User: The target is an anti-sigma factor antagonist from Cryptosporangium.

Target sequence: MNLSVIVSNAGEADNVGVLRLSGELDIATSGTLRQSLDALRDQGRENLVLDLSGVTFCDSTGLGTVATHARWVMQVGGALVVCGLRPDVEAVFAISGLSTVLPTATSLDHAVELAAAGTSPN

Starting nanobody, numbered sequentially: QVQLVESGGGLVQPGGSLRLSCAASGSDISKYSHGWYRQAPGKQRELVAHIGIDGGTNYADSVKGRFTISRDNAKNTVYLQMNSLKPEDTAVYYCNEKKPEPWEGGRGFIFRTLSWGQGTQVTVSS

Here is the predicted structure of the unmutated complex.
Amino acid sequence: MNLSVIVSNAGEADNVGVLRLSGELDIATSGTLRQSLDALRDQGRENLVLDLSGVTFCDSTGLGTVATHARWVMQVGGALVVCGLRPDVEAVFAISGLSTVLPTATSLDHAVELAAAGTSPN
Amino acid sequence: QVQLVESGGGLVQPGGSLRLSCAASGSDISKYSHGWYRQAPGKQRELVAHIGIDGGTNYADSVKGRFTISRDNAKNTVYLQMNSLKPEDTAVYYCNEKKPEPWEGGRGFIFRTLSWGQGTQVTVSS
Repeated sequence: MNLSVIVSNAGEADNVGVLRLSGELDIATSGTLRQSLDALRDQGRENLVLDLSGVTFCDSTGLGTVATHARWVMQVGGALVVCGLRPDVEAVFAISGLSTVLPTATSLDHAVELAAAGTSPN
Repeated sequence: QVQLVESGGGLVQPGGSLRLSCAASGSDISKYSHGWYRQAPGKQRELVAHIGIDGGTNYADSVKGRFTISRDNAKNTVYLQMNSLKPEDTAVYYCNEKKPEPWEGGRGFIFRTLSWGQGTQVTVSS
């Protein structure tokens, strides 16, 4: 079982990082996501989009990885916006309570817009 | 309109210290959170330190133990004390002011930046 994590910028001016995931996010693969998130945290990148549209399965270890980074983001006044949740994965987020503190969007473009609020005055 | 003005940057040798100031007008800093950020040429802006409304502080790992964020509400000013400076700390340093806002499309909050300062240059070189 594999997880692909592709990190990009939404645009130089927006200063928003995008992590696009594909595959299964579980105990066997969460280390890949954690490494990417830790690198971005170490670079001080507190405004992020987590695109889960390619994620077909997520277990409690995968949720824990996201929750740990979401906690850091909240502590530093940043944004971690999730988009593209499949219904099954969305239900897992809801049961865990993570959906109470973590903004979600249906599209990548909207998620980037929300995350960008932390980088530019309106 | 919130305005933030940074000062205190300069040229310093490795191992030296600087204190940056971020003077705010148009807002009461005690009601918001603040961050210090830095940006070196060709790199993304990175968070260095953050102070929450409750006074809680957080730091990037690269500066933890060397930098201290603080604020003086009476002077409406946020500070960054930078000690044991290294060449990799060379950058333009910015402060910002943020507030949490409820996200209307769901559960949770987003943090909206109200203003950025114009930046102050810090150069660490022998």

Advisor: All structures and binding outcomes here are predictions, with no experimental measurements behind them.

User: Is I110V with L114Y enhancing, neutral or detrimental for affinity?

Advisor: Strongly detrimental, by prediction. In the binder's CDR3, Ile110 grazes target Pro103 and Ala117, while the smaller valine rests against Pro103 alone. Binder Leu114 brushes target Pro121, but tyrosine finds no lasting partner. These small changes hardly explain the drop, and the starting design remains the baseline.

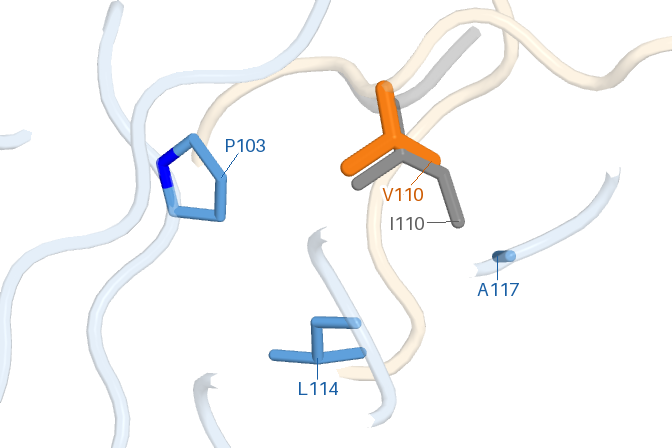
I110V beside target Pro103, Leu114 and Ala117, with the old side chain gray, the new one orange and target residues blue. Only one of the repeated predictions is pictured each time, with dashes for its possible hydrogen bonds; the description keeps to bonds found in a majority of the models.

User: Do W103T, R107K and F111H together weaken or strengthen binding?

Advisor: They strengthen predicted binding, and this variant becomes the baseline. In CDR3, Thr103 keeps only target Pro103 of tryptophan's partners, and Lys107 makes glancing contacts, as arginine did. His111 gives up phenylalanine's packing against target Met74 but hydrogen-bonds to the target's Gly78 backbone. That bond may help, though the substitutions share the credit.

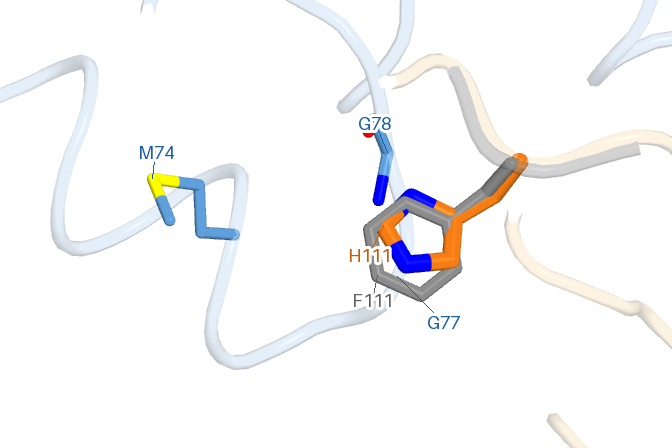
F111H with target Met74, Gly77 and Gly78.

User: Categorise N58D: affinity-enhancing, affinity-reducing or affinity-neutral.

Advisor: Sharply affinity-reducing in the model. Asn58, in CDR2, hydrogen-bonds to the backbone of target Gln75 and lies against Gln75 and Val76. Aspartate keeps only the Val76 contact, plausibly because it cannot donate a hydrogen bond to a backbone carbonyl.

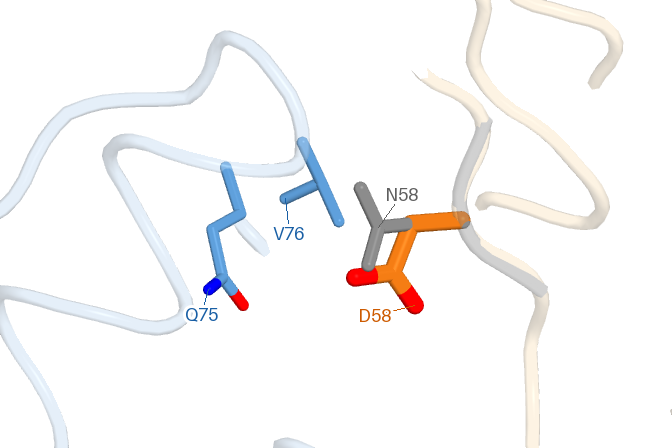
N58D with target Gln75 and Val76.

User: Does combining H50T, K107R and F109S leave affinity intact?

Advisor: No, predicted affinity drops steeply. CDR2's His50 hydrogen-bonds to the backbone of target Gln75 and Val76, whereas the shorter threonine merely touches Val76. Arg107 gains a bond to target Thr104, and Ser109, like phenylalanine, skims target Pro103. Binder His111 also loses its bonds, so the combined loss of backbone contacts may be responsible.

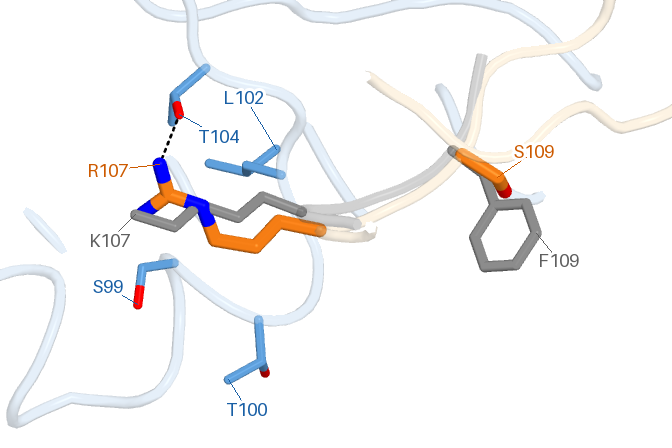
K107R and F109S with target Ser99, Thr100, Leu102 and Thr104.

User: Real talk, are H50Y, F109T and H111K bad news for binding?

Advisor: Yes, predicted binding suffers. Tyr50 covers target Gln75 through Gly77 without histidine's hydrogen bonds, and Lys111 reaches target Gly77 but drops the bonds to Gly78 and Gly118. Thr109 stays as peripheral as phenylalanine. Packing alone seems a poor replacement for those bonds.

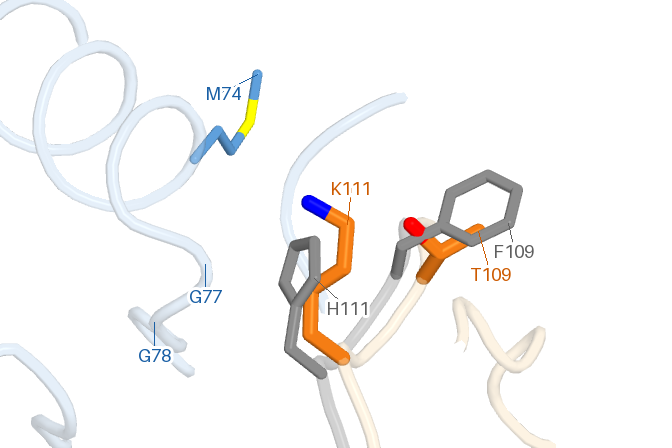
H111K and F109T with target Met74, Gly77 and Gly78.

User: Would H111F alone disrupt binding?

Advisor: Yes, binding is predicted to weaken. Phenylalanine regains target Met74, but its ring cannot hydrogen-bond to target Gly78, and the main-chain bond with Gly118 goes too. This isolated reversal suggests that His111 contributed to the earlier gain.

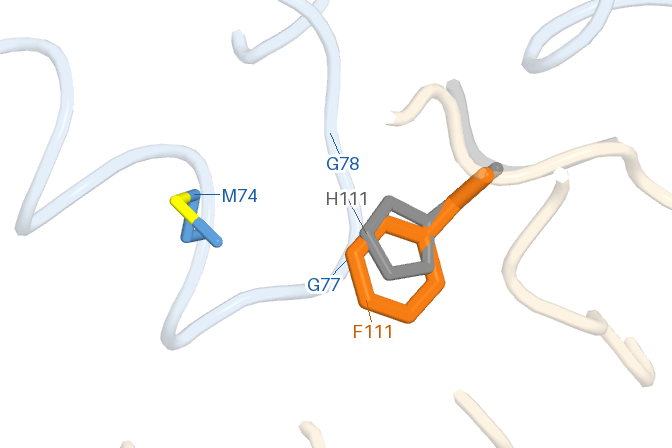
H111F with target Met74, Gly77 and Gly78.

User: How would you classify G108H with H111R?

Advisor: As highly detrimental: the prediction cannot place this variant reliably. In the baseline, binder Gly108 skirts target Thr100 through Pro103, and His111 bonds to target Gly78. Larger side chains might crowd either spot, but no dependable new contacts are available to confirm that.

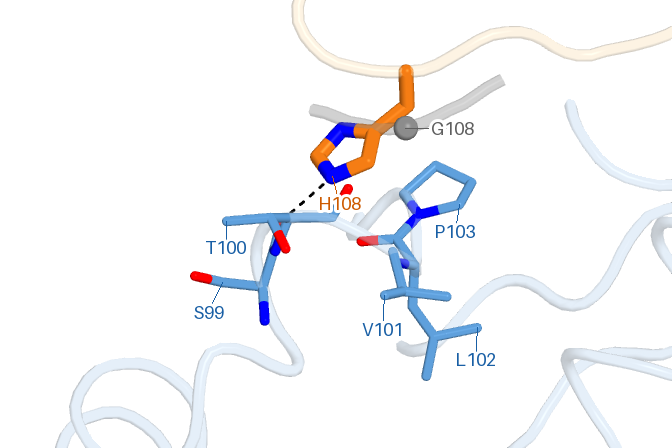
G108H with target Ser99 through Pro103.

User: Do H50Y, I110V and R112M weaken or strengthen binding?

Advisor: They greatly weaken modelled binding. Tyr50 again lacks histidine's backbone bonds. Ile110 fits against target Ala79, Pro103 and Leu114, of which valine retains only Leu114. Met112 loosens arginine's contact with target Ala117. Binder Lys98 regains a salt bridge to target Glu46, apparently too little to compensate.

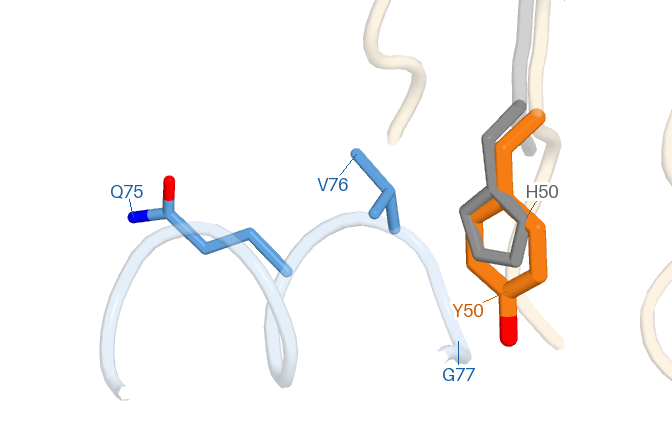
H50Y with target Gln75, Val76 and Gly77.

User: Which affinity category fits F109M with I110W?

Advisor: Severely affinity-reducing, as computed, with no trustworthy binding position. Binder Phe109 only brushes the target, whereas Ile110 occupies the hydrophobic patch at target Ala79, Pro103 and Leu114. Tryptophan may be too bulky there, though the two effects cannot be separated.

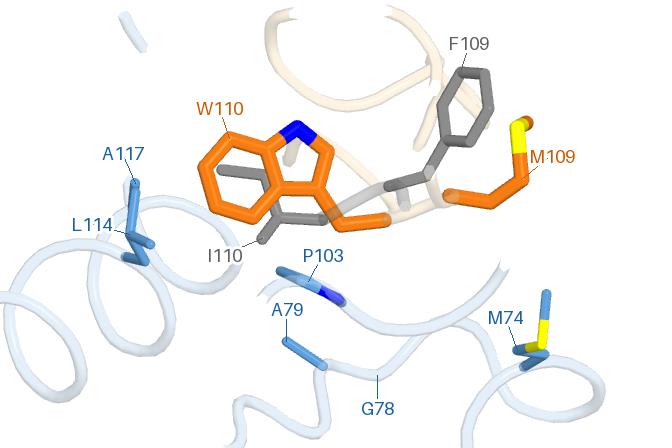
I110W and F109M with target Met74, Gly78, Ala79, Pro103, Leu114 and Ala117.

User: Does affinity stay intact with P100K and T113V?

Advisor: Predicted affinity actually increases, making this the new baseline. Neither proline nor lysine at binder position 100 holds a steady target contact. Val113 keeps threonine's main-chain bond with target Ala117, loses its hydrogen bond to Gly118 and adds packing against Ser120. A nonpolar side chain may suit that spot, or removing proline may relax CDR3.

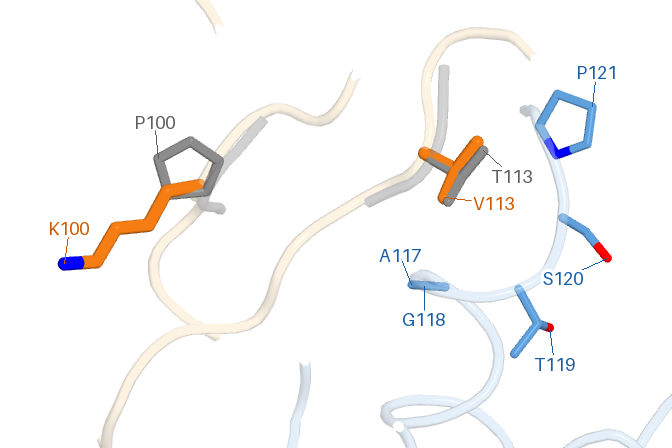
T113V and P100K with target Ala117 through Pro121.

User: Are H50Q and K107W bad news for binding?

Advisor: Yes, predicted binding suffers badly, and the complex has no reliable arrangement. In the current baseline, His50 bonds to the backbone of target Val76, and Lys107 forms a salt bridge with target Glu90. Tryptophan cannot supply that charge and glutamine may not reproduce histidine's geometry, so either could contribute.

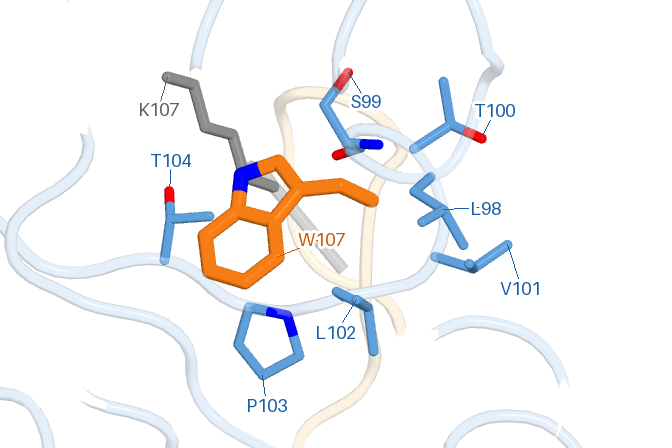
K107W, laid onto the earlier design's pose, with target Leu98 through Thr104.

User: Would H50M with N58Y disrupt binding?

Advisor: Yes, a major disruption is predicted. Tyr58 trades asparagine's contact with target Gln75 for packing against Trp72 and Val76, plus a hydrogen bond to Trp72. However, Met50 cannot make histidine's bond to target Val76, and binder Lys98 loses its own bond there. Those losses may outweigh the new contacts.

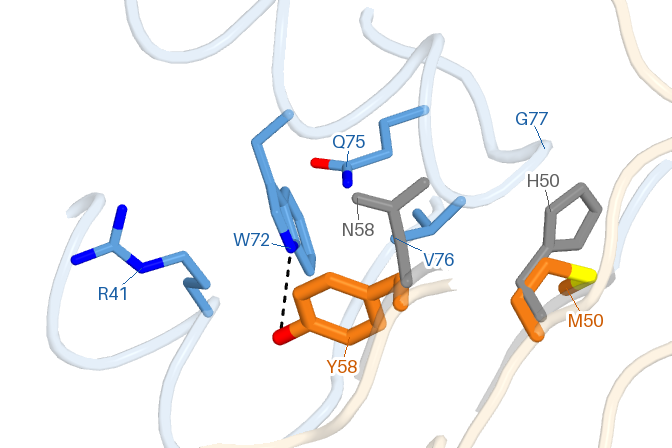
N58Y and H50M with target Arg41, Trp72, Gln75, Val76 and Gly77.

User: Is G52A enhancing, neutral or detrimental?

Advisor: About neutral in the prediction. Neither glycine nor alanine at this CDR2 position engages the target consistently, so the added methyl seems to matter little. The baseline keeps glycine.

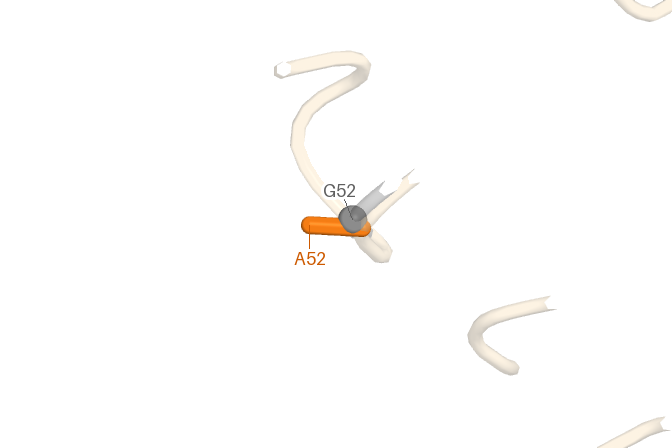
G52A, with no target residue close enough to draw.

User: Do T103S, H111T and L114Y weaken or strengthen binding?

Advisor: They weaken predicted binding considerably. Ser103 lacks threonine's methyl and loosens the contact with target Pro103, while Tyr114, like leucine, only grazes target Pro121. Thr111 keeps histidine's bond to target Gly78 and adds bonds to Gly77 and Gly118. The contacts leave so large a drop unexplained, and extra hydrogen bonds evidently guarantee nothing.

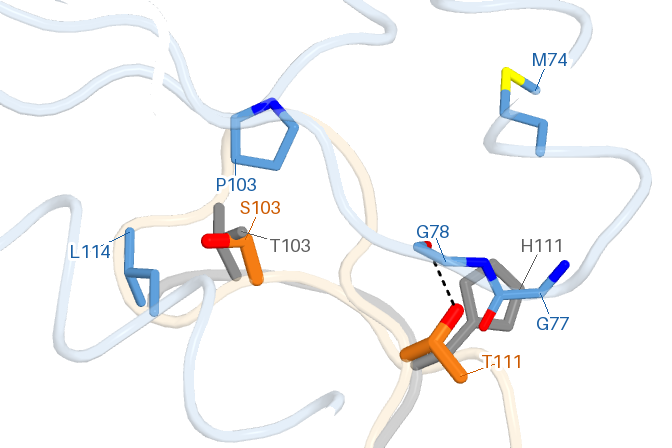
H111T and T103S with target Met74, Gly77, Gly78, Pro103 and Leu114.

User: Categorise K98F, T103A and F109N together.

Advisor: Heavily affinity-reducing by prediction, with no credible docking. CDR3's Lys98 donates hydrogen bonds to the backbone of target Val76 and Gly77, which phenylalanine's ring cannot do. Ala103 shortens the side chain resting on target Pro103, and Asn109 replaces a marginal contact. Losing lysine is a plausible cause, but it is not isolated.

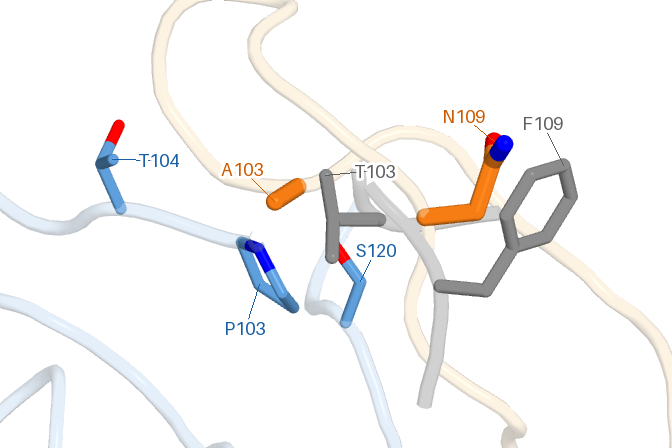
T103A and F109N with target Pro103, Thr104 and Ser120.

User: Does S33H leave affinity intact?

Advisor: Computed affinity actually rises, and the substitution is kept. Neither serine nor histidine at this CDR1 position contacts the target steadily. Elsewhere, binder Asn58 gains packing against target Val76, Lys100 against Met74 and Ile110 against Ala79. The effect is probably indirect, perhaps through the positioning of neighbouring loops.

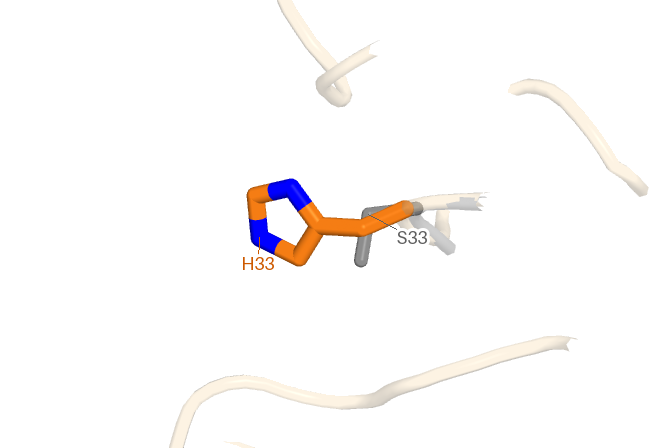
S33H, with no target residue close enough to draw.

User: Which design is best overall?

Advisor: The one carrying S33H, P100K, W103T, R107K, F111H and T113V. Its predicted binding is far better than the starting design's, and its interface is modelled with confidence.

Final sequence: QVQLVESGGGLVQPGGSLRLSCAASGSDISKYHHGWYRQAPGKQRELVAHIGIDGGTNYADSVKGRFTISRDNAKNTVYLQMNSLKPEDTAVYYCNEKKKEPTEGGKGFIHRVLSWGQGTQVTVSS

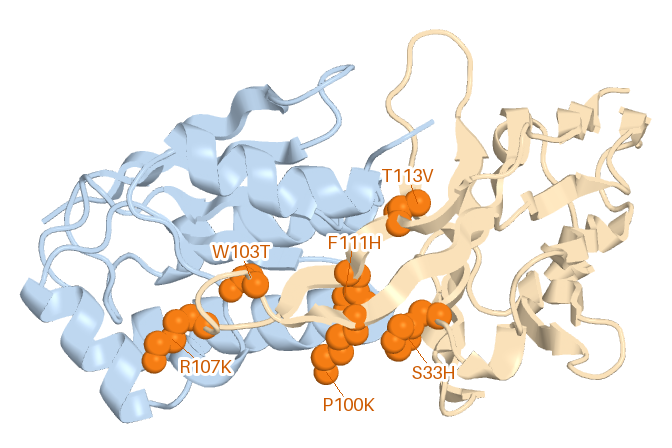
The whole final complex, with the target pale blue, the binder pale orange and side chains that differ from the start as orange spheres.

User: What does this target want from a binder?

Advisor: The predictions favor hydrogen-bond donors facing the target's backbone from Val76 to Gly78, supplied by binder His50, Lys98 and His111, with Asn58 alongside. They also favor modest side chains for packing: Thr103 and Ile110 against target Pro103, and Val113 against target Gly118, its main chain bonded to Ala117. His33 appears to help indirectly.

The binder's framework contacts persist, though no variant substitutes them: Tyr37 bonds to target Glu46, Leu47 pairs with the backbone of target Gly44, and Trp116 lies against target Pro121.

On the binder, the predictions argue most directly against aspartate at 58 and phenylalanine at 111. Replacing His50, Lys98 or Ile110, enlarging Gly108 and placing tyrosine at 114 also look unfavorable, although that evidence comes only from combined substitutions.